# Reading a nanobody interface with a BrnT family toxin

The target is a bacterial BrnT family toxin: MEIEFDPAKDATNFAKHGVSLQAANVFDWDTAFEREDDRFDYGEIRIVALGLIGDHVHVLVFTEGSHDDAIRAISLRPAEKHEVRFYYGQV

The starting binder is a nanobody (VHH): ELQLVESGGGLVQAGGSLTVSCAASGFLRFYAATGWSRQAPGKERELVAMISRSGRTKYADTVEGRFTISRDNAKNTLYLQMNSLKPEDTAMYYCVASNRGIRNVPVENIDYWGQGTQVTVSG

The two are predicted to dock like this:
């Protein structure tokens, strides 16, 4: 699976959150919790994933990539306190 | 809403092989894990095989080495190849999808279930 992202979006994400979208390449998908974000009509399906990068919980928003083996990362940030509690409260 | 439709079930002799497939109304690779569950008469439901978005697989101990899960992203179809079938593999087989990563999916946390396809192993 390939992680794609817009370099301009990456620069914005890093300025805002201190995290490069490249870090999505080491996101732990196997222990993540995901949900579709359907509160707006984005013109595309967006998924919010709560999971680990190293020892820290992060929130990754992504959508379909340019081909079948790719996803496109939209934003990536450290999780807030309540999100960290949710992550570790799941069995 | 995701709809999962299984096909390919039927009657097969012990020691035989069968492939079941699952068509989905939405892209399967957008779900954290997809796979197969089964329920034998009078038994609890159990996860049989799961495949993650990245292609990592997990199998129940009772089928490991005999069953193979696969996903064709171009056809948006999930497969379960069942070899060396035994009478105890007789069950209703369900296509399933989860919003949880493959290591966090117990059967009680499966988000989407198909209607099932019957597999009956005689002998």
């Amino acid at each position: 699976m390939e992680i794609e992202f817009d370099p301009a979006k990456d620069a914005t994400n890093f300025a805002k959150h201190g995290v490069s979208l490249q870090a999505a390449n080491v996101f732990d998908w196997d222990t993540a919790f995901e949900r579709e974000d359907d509160r707006f009509d984005y013109g595309e399906i967006r998924i919010v994933a709560l999971g680990l990068i190293g020892d820290h919980v992060h929130v990754l928003v992504f959508t379909e990539g340019s081909h079948d083996d790719a996803i496109r990362a939209i934003s990536l940030r450290p999780a807030e306190k309540h999100e960290v509690r949710f992550y570790y409260g799941q069995v | 809403e995701l709809q999962l439709v299984e096909s390919g079930g039927g009657l097969v002799q012990a020691g035989g092989s069968l492939t079941v497939s699952c068509a989905a109304s939405g892209f399967l690779r957008f779900y954290a894990a997809t796979g197969w569950s089964r329920q034998a008469p009078g038994k609890e439901r159990e996860l049989v095989a799961m495949i993650s978005r990245s292609g990592r697989t997990k199998y129940a101990d009772t089928v490991e080495g005999r069953f193979t899960i696969s996903r064709d992203n171009a056809k948006n179809t999930l497969y379960l190849q069942m070899n060396s079938l035994k009478p105890e593999d007789t069950a209703m087989y369900y296509c399933v999808a989860s919003n949880r990563g493959i290591r966090n999916v117990p059967v009680e946390n499966i988000d989407y279930w198909g209607q099932g396809t019957q597999v009956t192993v005689s002998g």

The binder's CDR3 loop hydrogen-bonds along the target backbone from Asp30 to Glu34. CDR1 covers a hydrophobic patch at target Ile45 and Ile47, while CDR2 meets the acidic target residues Asp30 and Glu34.

Numbering is sequential along each chain and follows no antibody scheme. All structures and binding outcomes here are computed, and none has been measured. Each candidate is built from and compared with the best design so far, called the reference.

## The loops around the site

The first candidate carries Arg29Ser. Binder Arg29 rests against target Asp68 and hydrogen-bonds to its backbone. For binding, the edit is predicted to be harmful. No reliable pose emerges, though serine is plausibly too short to make those contacts.

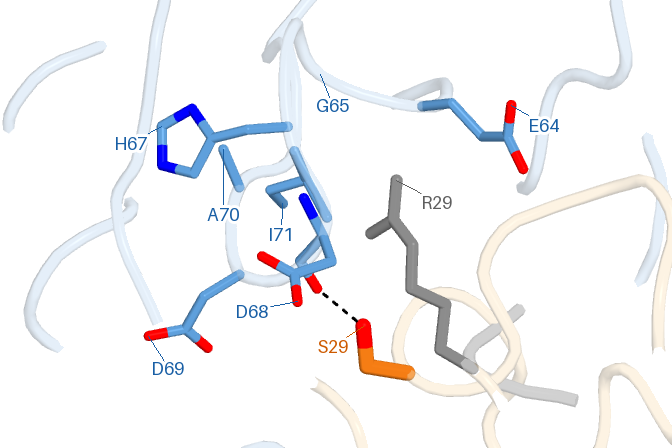
Arg29Ser near target Glu64 and Asp68, with the old side chain gray, the new one orange and target residues blue. The close-ups each come from a single predicted structure, whose polar contacts are dashed; the text follows the consensus of the predictions, so the two can differ.

In Ser54Thr/Ile102Leu, the original serine grazes target Met1, and the isoleucine lies against target Asp30, sharing a backbone hydrogen bond. Introducing both is expected to leave binding about intact. The pose shifts: Leu102 loses steady contact, but Thr54 bonds to target Asp30 and binder Arg29 pairs with target Asp69. Gains may offset losses, and the reference stays.

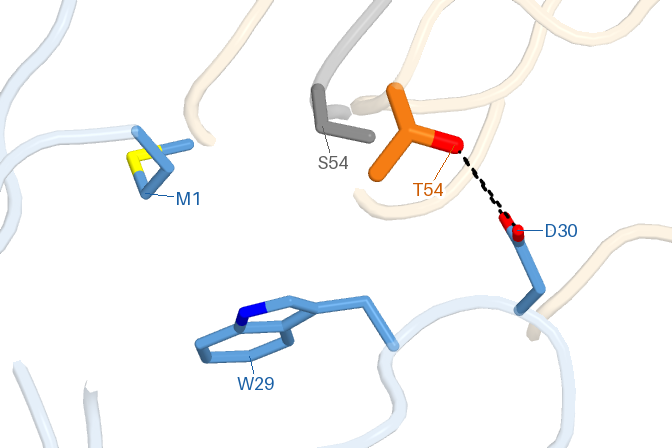
Ser54Thr beside target Met1, Trp29 and Asp30.

Tyr31Met/Asn99Arg replaces a tyrosine with no steady target contact and an asparagine whose backbone bonds to target Glu34. In this variant, the binder's predicted hold is stronger, and it becomes the reference. Arg99 keeps the backbone bond, Met31 remains unengaged, and binder Phe27 now meets target Ile45. Positive charge may suit this acidic stretch, but neither edit is tested alone.

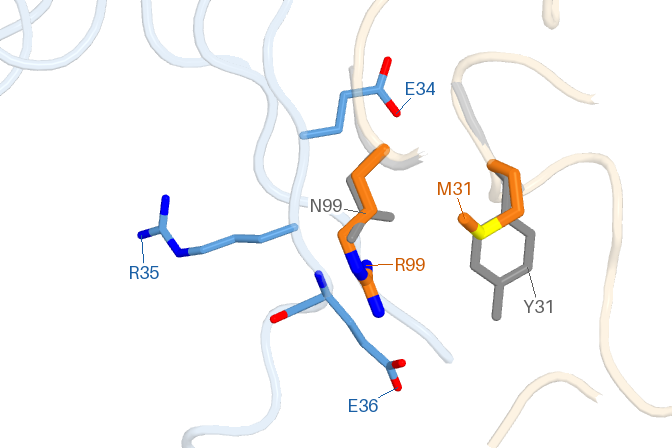
Tyr31Met/Asn99Arg with target Glu34, Arg35 and Glu36.

## The hydrophobic patch and the backbone pairing

Phe30Tyr/Gly101Phe alters a ring lying on target Ile47, Thr63 and Glu64, and a glycine bonded to the backbone of target Ala32. This form is predicted to grip far less tightly. It cannot be placed reliably, perhaps because a bulky residue at binder position 101 obstructs the backbone pairing.

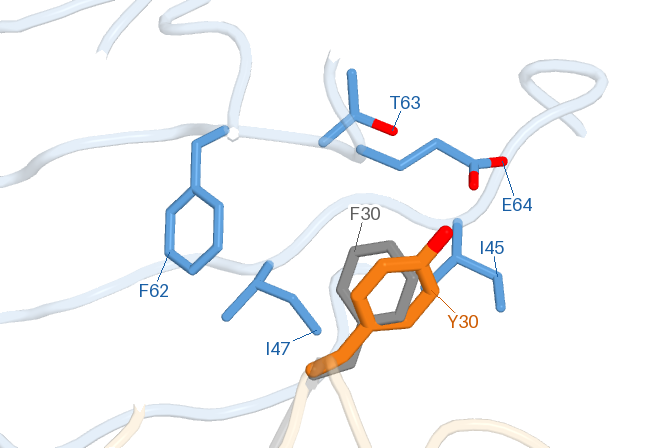
Phe30Tyr laid onto the earlier pose, near target Ile45, Ile47 and Glu64.

Arg29Ser/Arg99Asn removes two arginines, one now salt-bridged to target Glu64 and one backbone-bonded to target Glu34. For modelled binding, the pair is detrimental. The pose is uncertain, but the result fits the earlier comparisons at both positions.

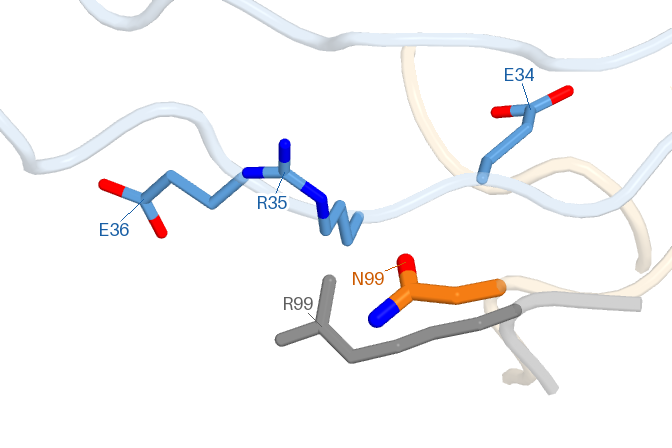
Arg99Asn beside target Glu34, Arg35 and Glu36.

Ile102Asn/Arg103His changes two residues that lie against target Asp30 and bond to its backbone, with the arginine also touching target Thr31. Introducing them is predicted to lower binding sharply. No dependable pose results. The original side chains may help seat and shield the paired backbones.

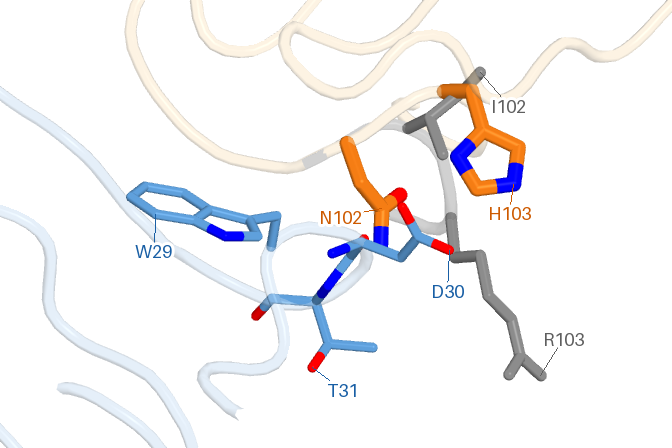
Ile102Asn/Arg103His laid onto the earlier pose, with target Trp29, Asp30 and Thr31.

## CDR2 and its neighbors

Ser52Arg enlarges a residue that only brushes target Asp30. The variant's computed hold is much weaker. Its placement is unresolved, but a new arginine could crowd or repel binder Arg56, which already pairs with that aspartate.

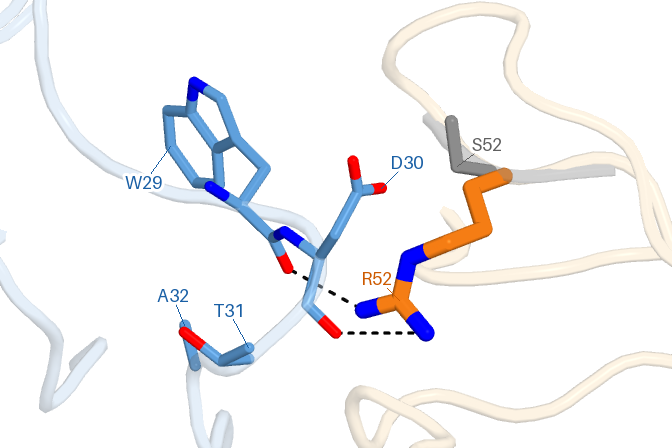
Ser52Arg near target Trp29, Asp30, Thr31 and Ala32.

Phe27His/Ser52Tyr changes the same serine along with the ring touching target Ile45. This form is expected to grip much less tightly. With no trustworthy pose, crowding in CDR2 and a lost hydrophobic contact both remain possible causes.

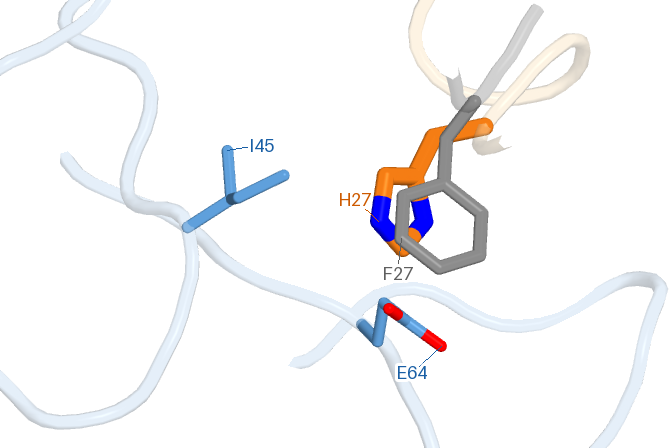
Phe27His beside target Ile45 and Glu64.

Next comes Arg53Tyr/Arg100Phe. Binder Arg53 lies across target Met1, Trp29 and Phe62 and salt-bridges to Glu34, while binder Arg100 touches target Phe33 and hydrogen-bonds to Gln90. For binding, the pair is predicted to be very harmful. No clear pose forms. Aromatic rings probably cannot reproduce arginine's combination of a flexible stem and a charged tip.

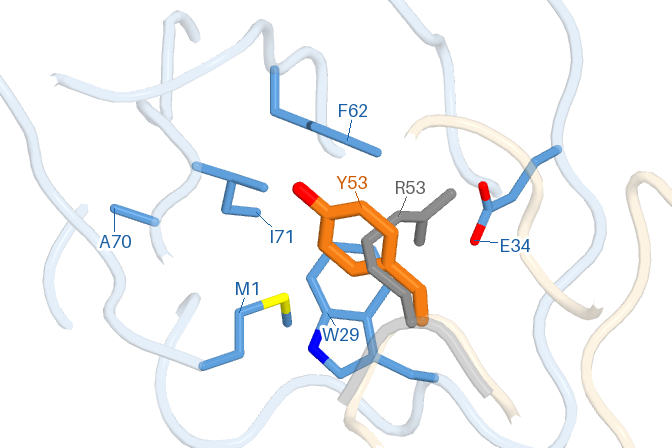
Arg53Tyr laid onto the earlier pose, among target Met1, Trp29, Glu34 and Phe62.

## Along CDR3

Pro106Arg changes a residue with no steady target contact. Introducing it is predicted to raise binding, and this candidate becomes the reference. Arg106 makes no steady contact either, and binder Asn73 loses its bond to target Asp68, so the contacts do not explain the gain.

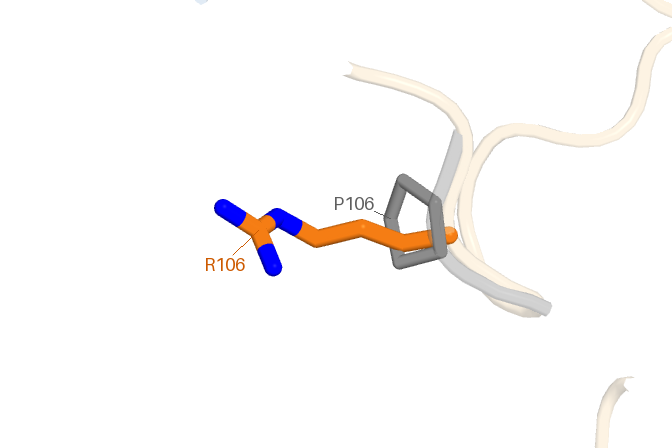
Pro106Arg, with no target residue close enough to draw.

Arg99Asn/Gly101Tyr alters the backbone partners of target Glu34 and Ala32. Here the binder's modelled hold is far weaker. The pose is unreliable, again consistent with little room at binder position 101, although losing Arg99 may contribute.

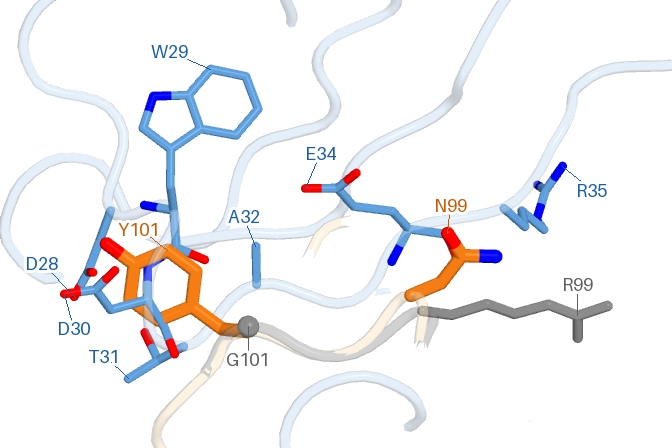
Arg99Asn/Gly101Tyr laid onto the earlier pose, near target Asp30, Ala32 and Glu34.

Arg56Tyr/Arg100Ser replaces one arginine salt-bridged to target Asp30 and another engaging target Phe33 and Gln90. This form is predicted to grip less tightly. Tyr56 only skims the aspartate, while Ser100 keeps target Phe33 but loses Gln90. The missing polar contacts are a likely cause.

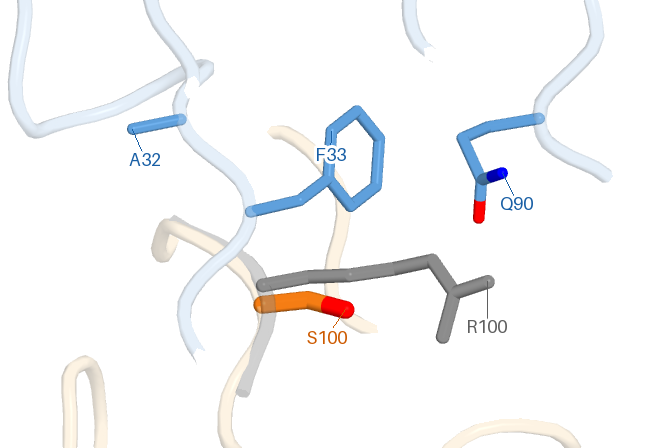
Arg100Ser with target Ala32, Phe33 and Gln90.

## The patch at target Ile45 and Ile47

Phe30Met/Gly101Trp changes the ring covering target Ile45, Ile47, Thr63 and Glu64, plus the glycine paired with target Ala32. For computed binding, the combination is severely damaging. It yields no dependable pose. Bulk in place of glycine is again suspect, though methionine's share is unknown.

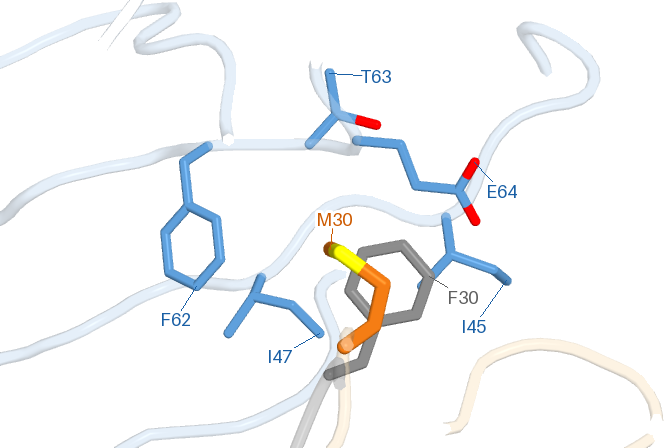
Phe30Met near target Ile45, Ile47, Thr63 and Glu64.

Phe30Tyr/Arg56Ser changes that same ring and the arginine paired with target Asp30. Introducing both is expected to raise binding, and they carry forward in the new reference. Tyr30 keeps both target isoleucines covered and adds a hydrogen bond to target Glu64. Binder Ser56 and Ser52 both bond to target Asp30. Either set of new bonds could account for the gain.

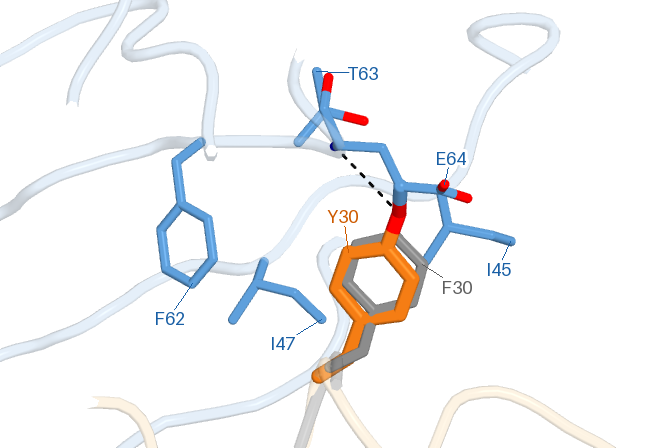
Phe30Tyr near target Ile45, Ile47 and Glu64.

Tyr30Phe/Arg100Leu replaces the tyrosine bonded to target Glu64 and the arginine bonded to target Gln90. The variant's predicted hold is far weaker. Phe30 still touches target Ile47, and Leu100 touches target Phe33, but their hydrogen bonds are gone. Nonpolar contact alone seems insufficient at one or both positions.

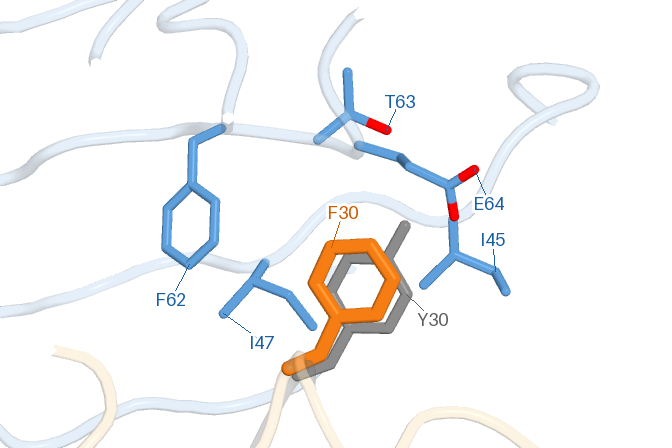
Tyr30Phe near target Ile47, Phe62, Thr63 and Glu64.

## Around target Asp30

Ser52Arg returns, now replacing a serine hydrogen-bonded to target Asp30. This form is predicted to grip about as tightly, and the reference stays. Arg52 salt-bridges to the aspartate, but binder Ser56 and Asn73 lose hydrogen bonds and binder Arg53 leaves target Trp29. The edit may be tolerated now because binder Arg56 no longer competes for the same partner.

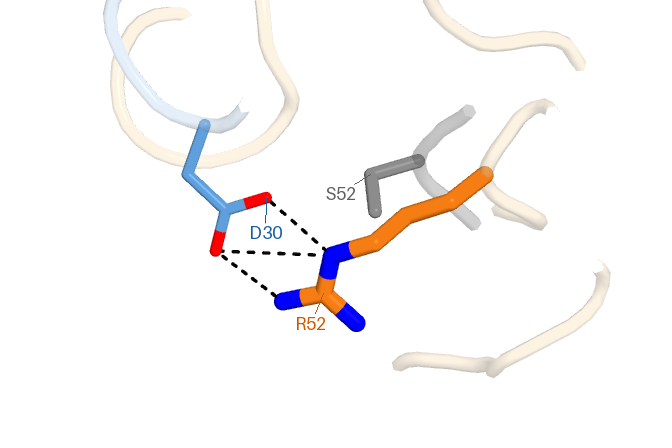
Ser52Arg beside target Asp30.

Arg29Thr/Ile102Val changes the arginine salt-bridged to target Glu64 and the isoleucine lying on target Asp30. For predicted binding, the pair is largely inconsequential and is not kept. Thr29 has no steady contact, while Val102 preserves both the packing and the backbone bond. Arg29 may matter less once binder Tyr30 also bonds to that glutamate.

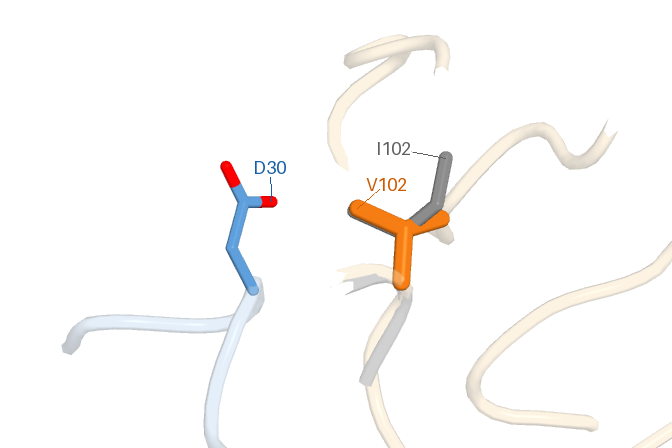
Ile102Val beside target Asp30.

## The whole interface

The best design carries Phe30Tyr/Tyr31Met/Arg56Ser/Asn99Arg/Pro106Arg: ELQLVESGGGLVQAGGSLTVSCAASGFLRYMAATGWSRQAPGKERELVAMISRSGSTKYADTVEGRFTISRDNAKNTLYLQMNSLKPEDTAMYYCVASRRGIRNVRVENIDYWGQGTQVTVSG

It is predicted to bind far better than the start, with moderate confidence in the modelled interface.

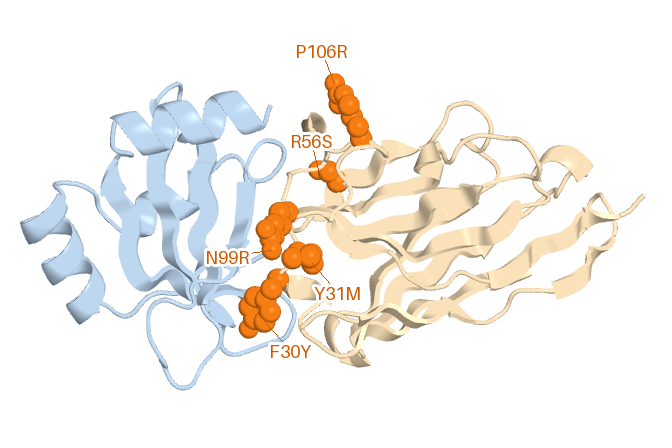
The final complex, with the target pale blue, the binder pale orange and side chains that differ from the start as orange spheres.

The predictions favor a CDR3 that pairs with the backbone of target Asp30, Ala32 and Glu34. In the binder, that suggests keeping Gly101, isoleucine or valine at 102, and Arg103, with Arg100 reaching target Gln90. They also favor an aromatic ring at binder position 30, where tyrosine can cover the hydrophobic patch and bond to target Glu64. In CDR2, they favor Arg53 against target Glu34 and small polar residues at 52 and 56 facing target Asp30. Arginine is favored at binder position 106 and possibly at 99, while its value at 29 appears to depend on context.

The predictions argue against a bulky residue at binder position 52 while Arg56 is present. They also disfavor aromatic residues at 101 and the removal of Arg100, though both of those lessons rest on paired edits.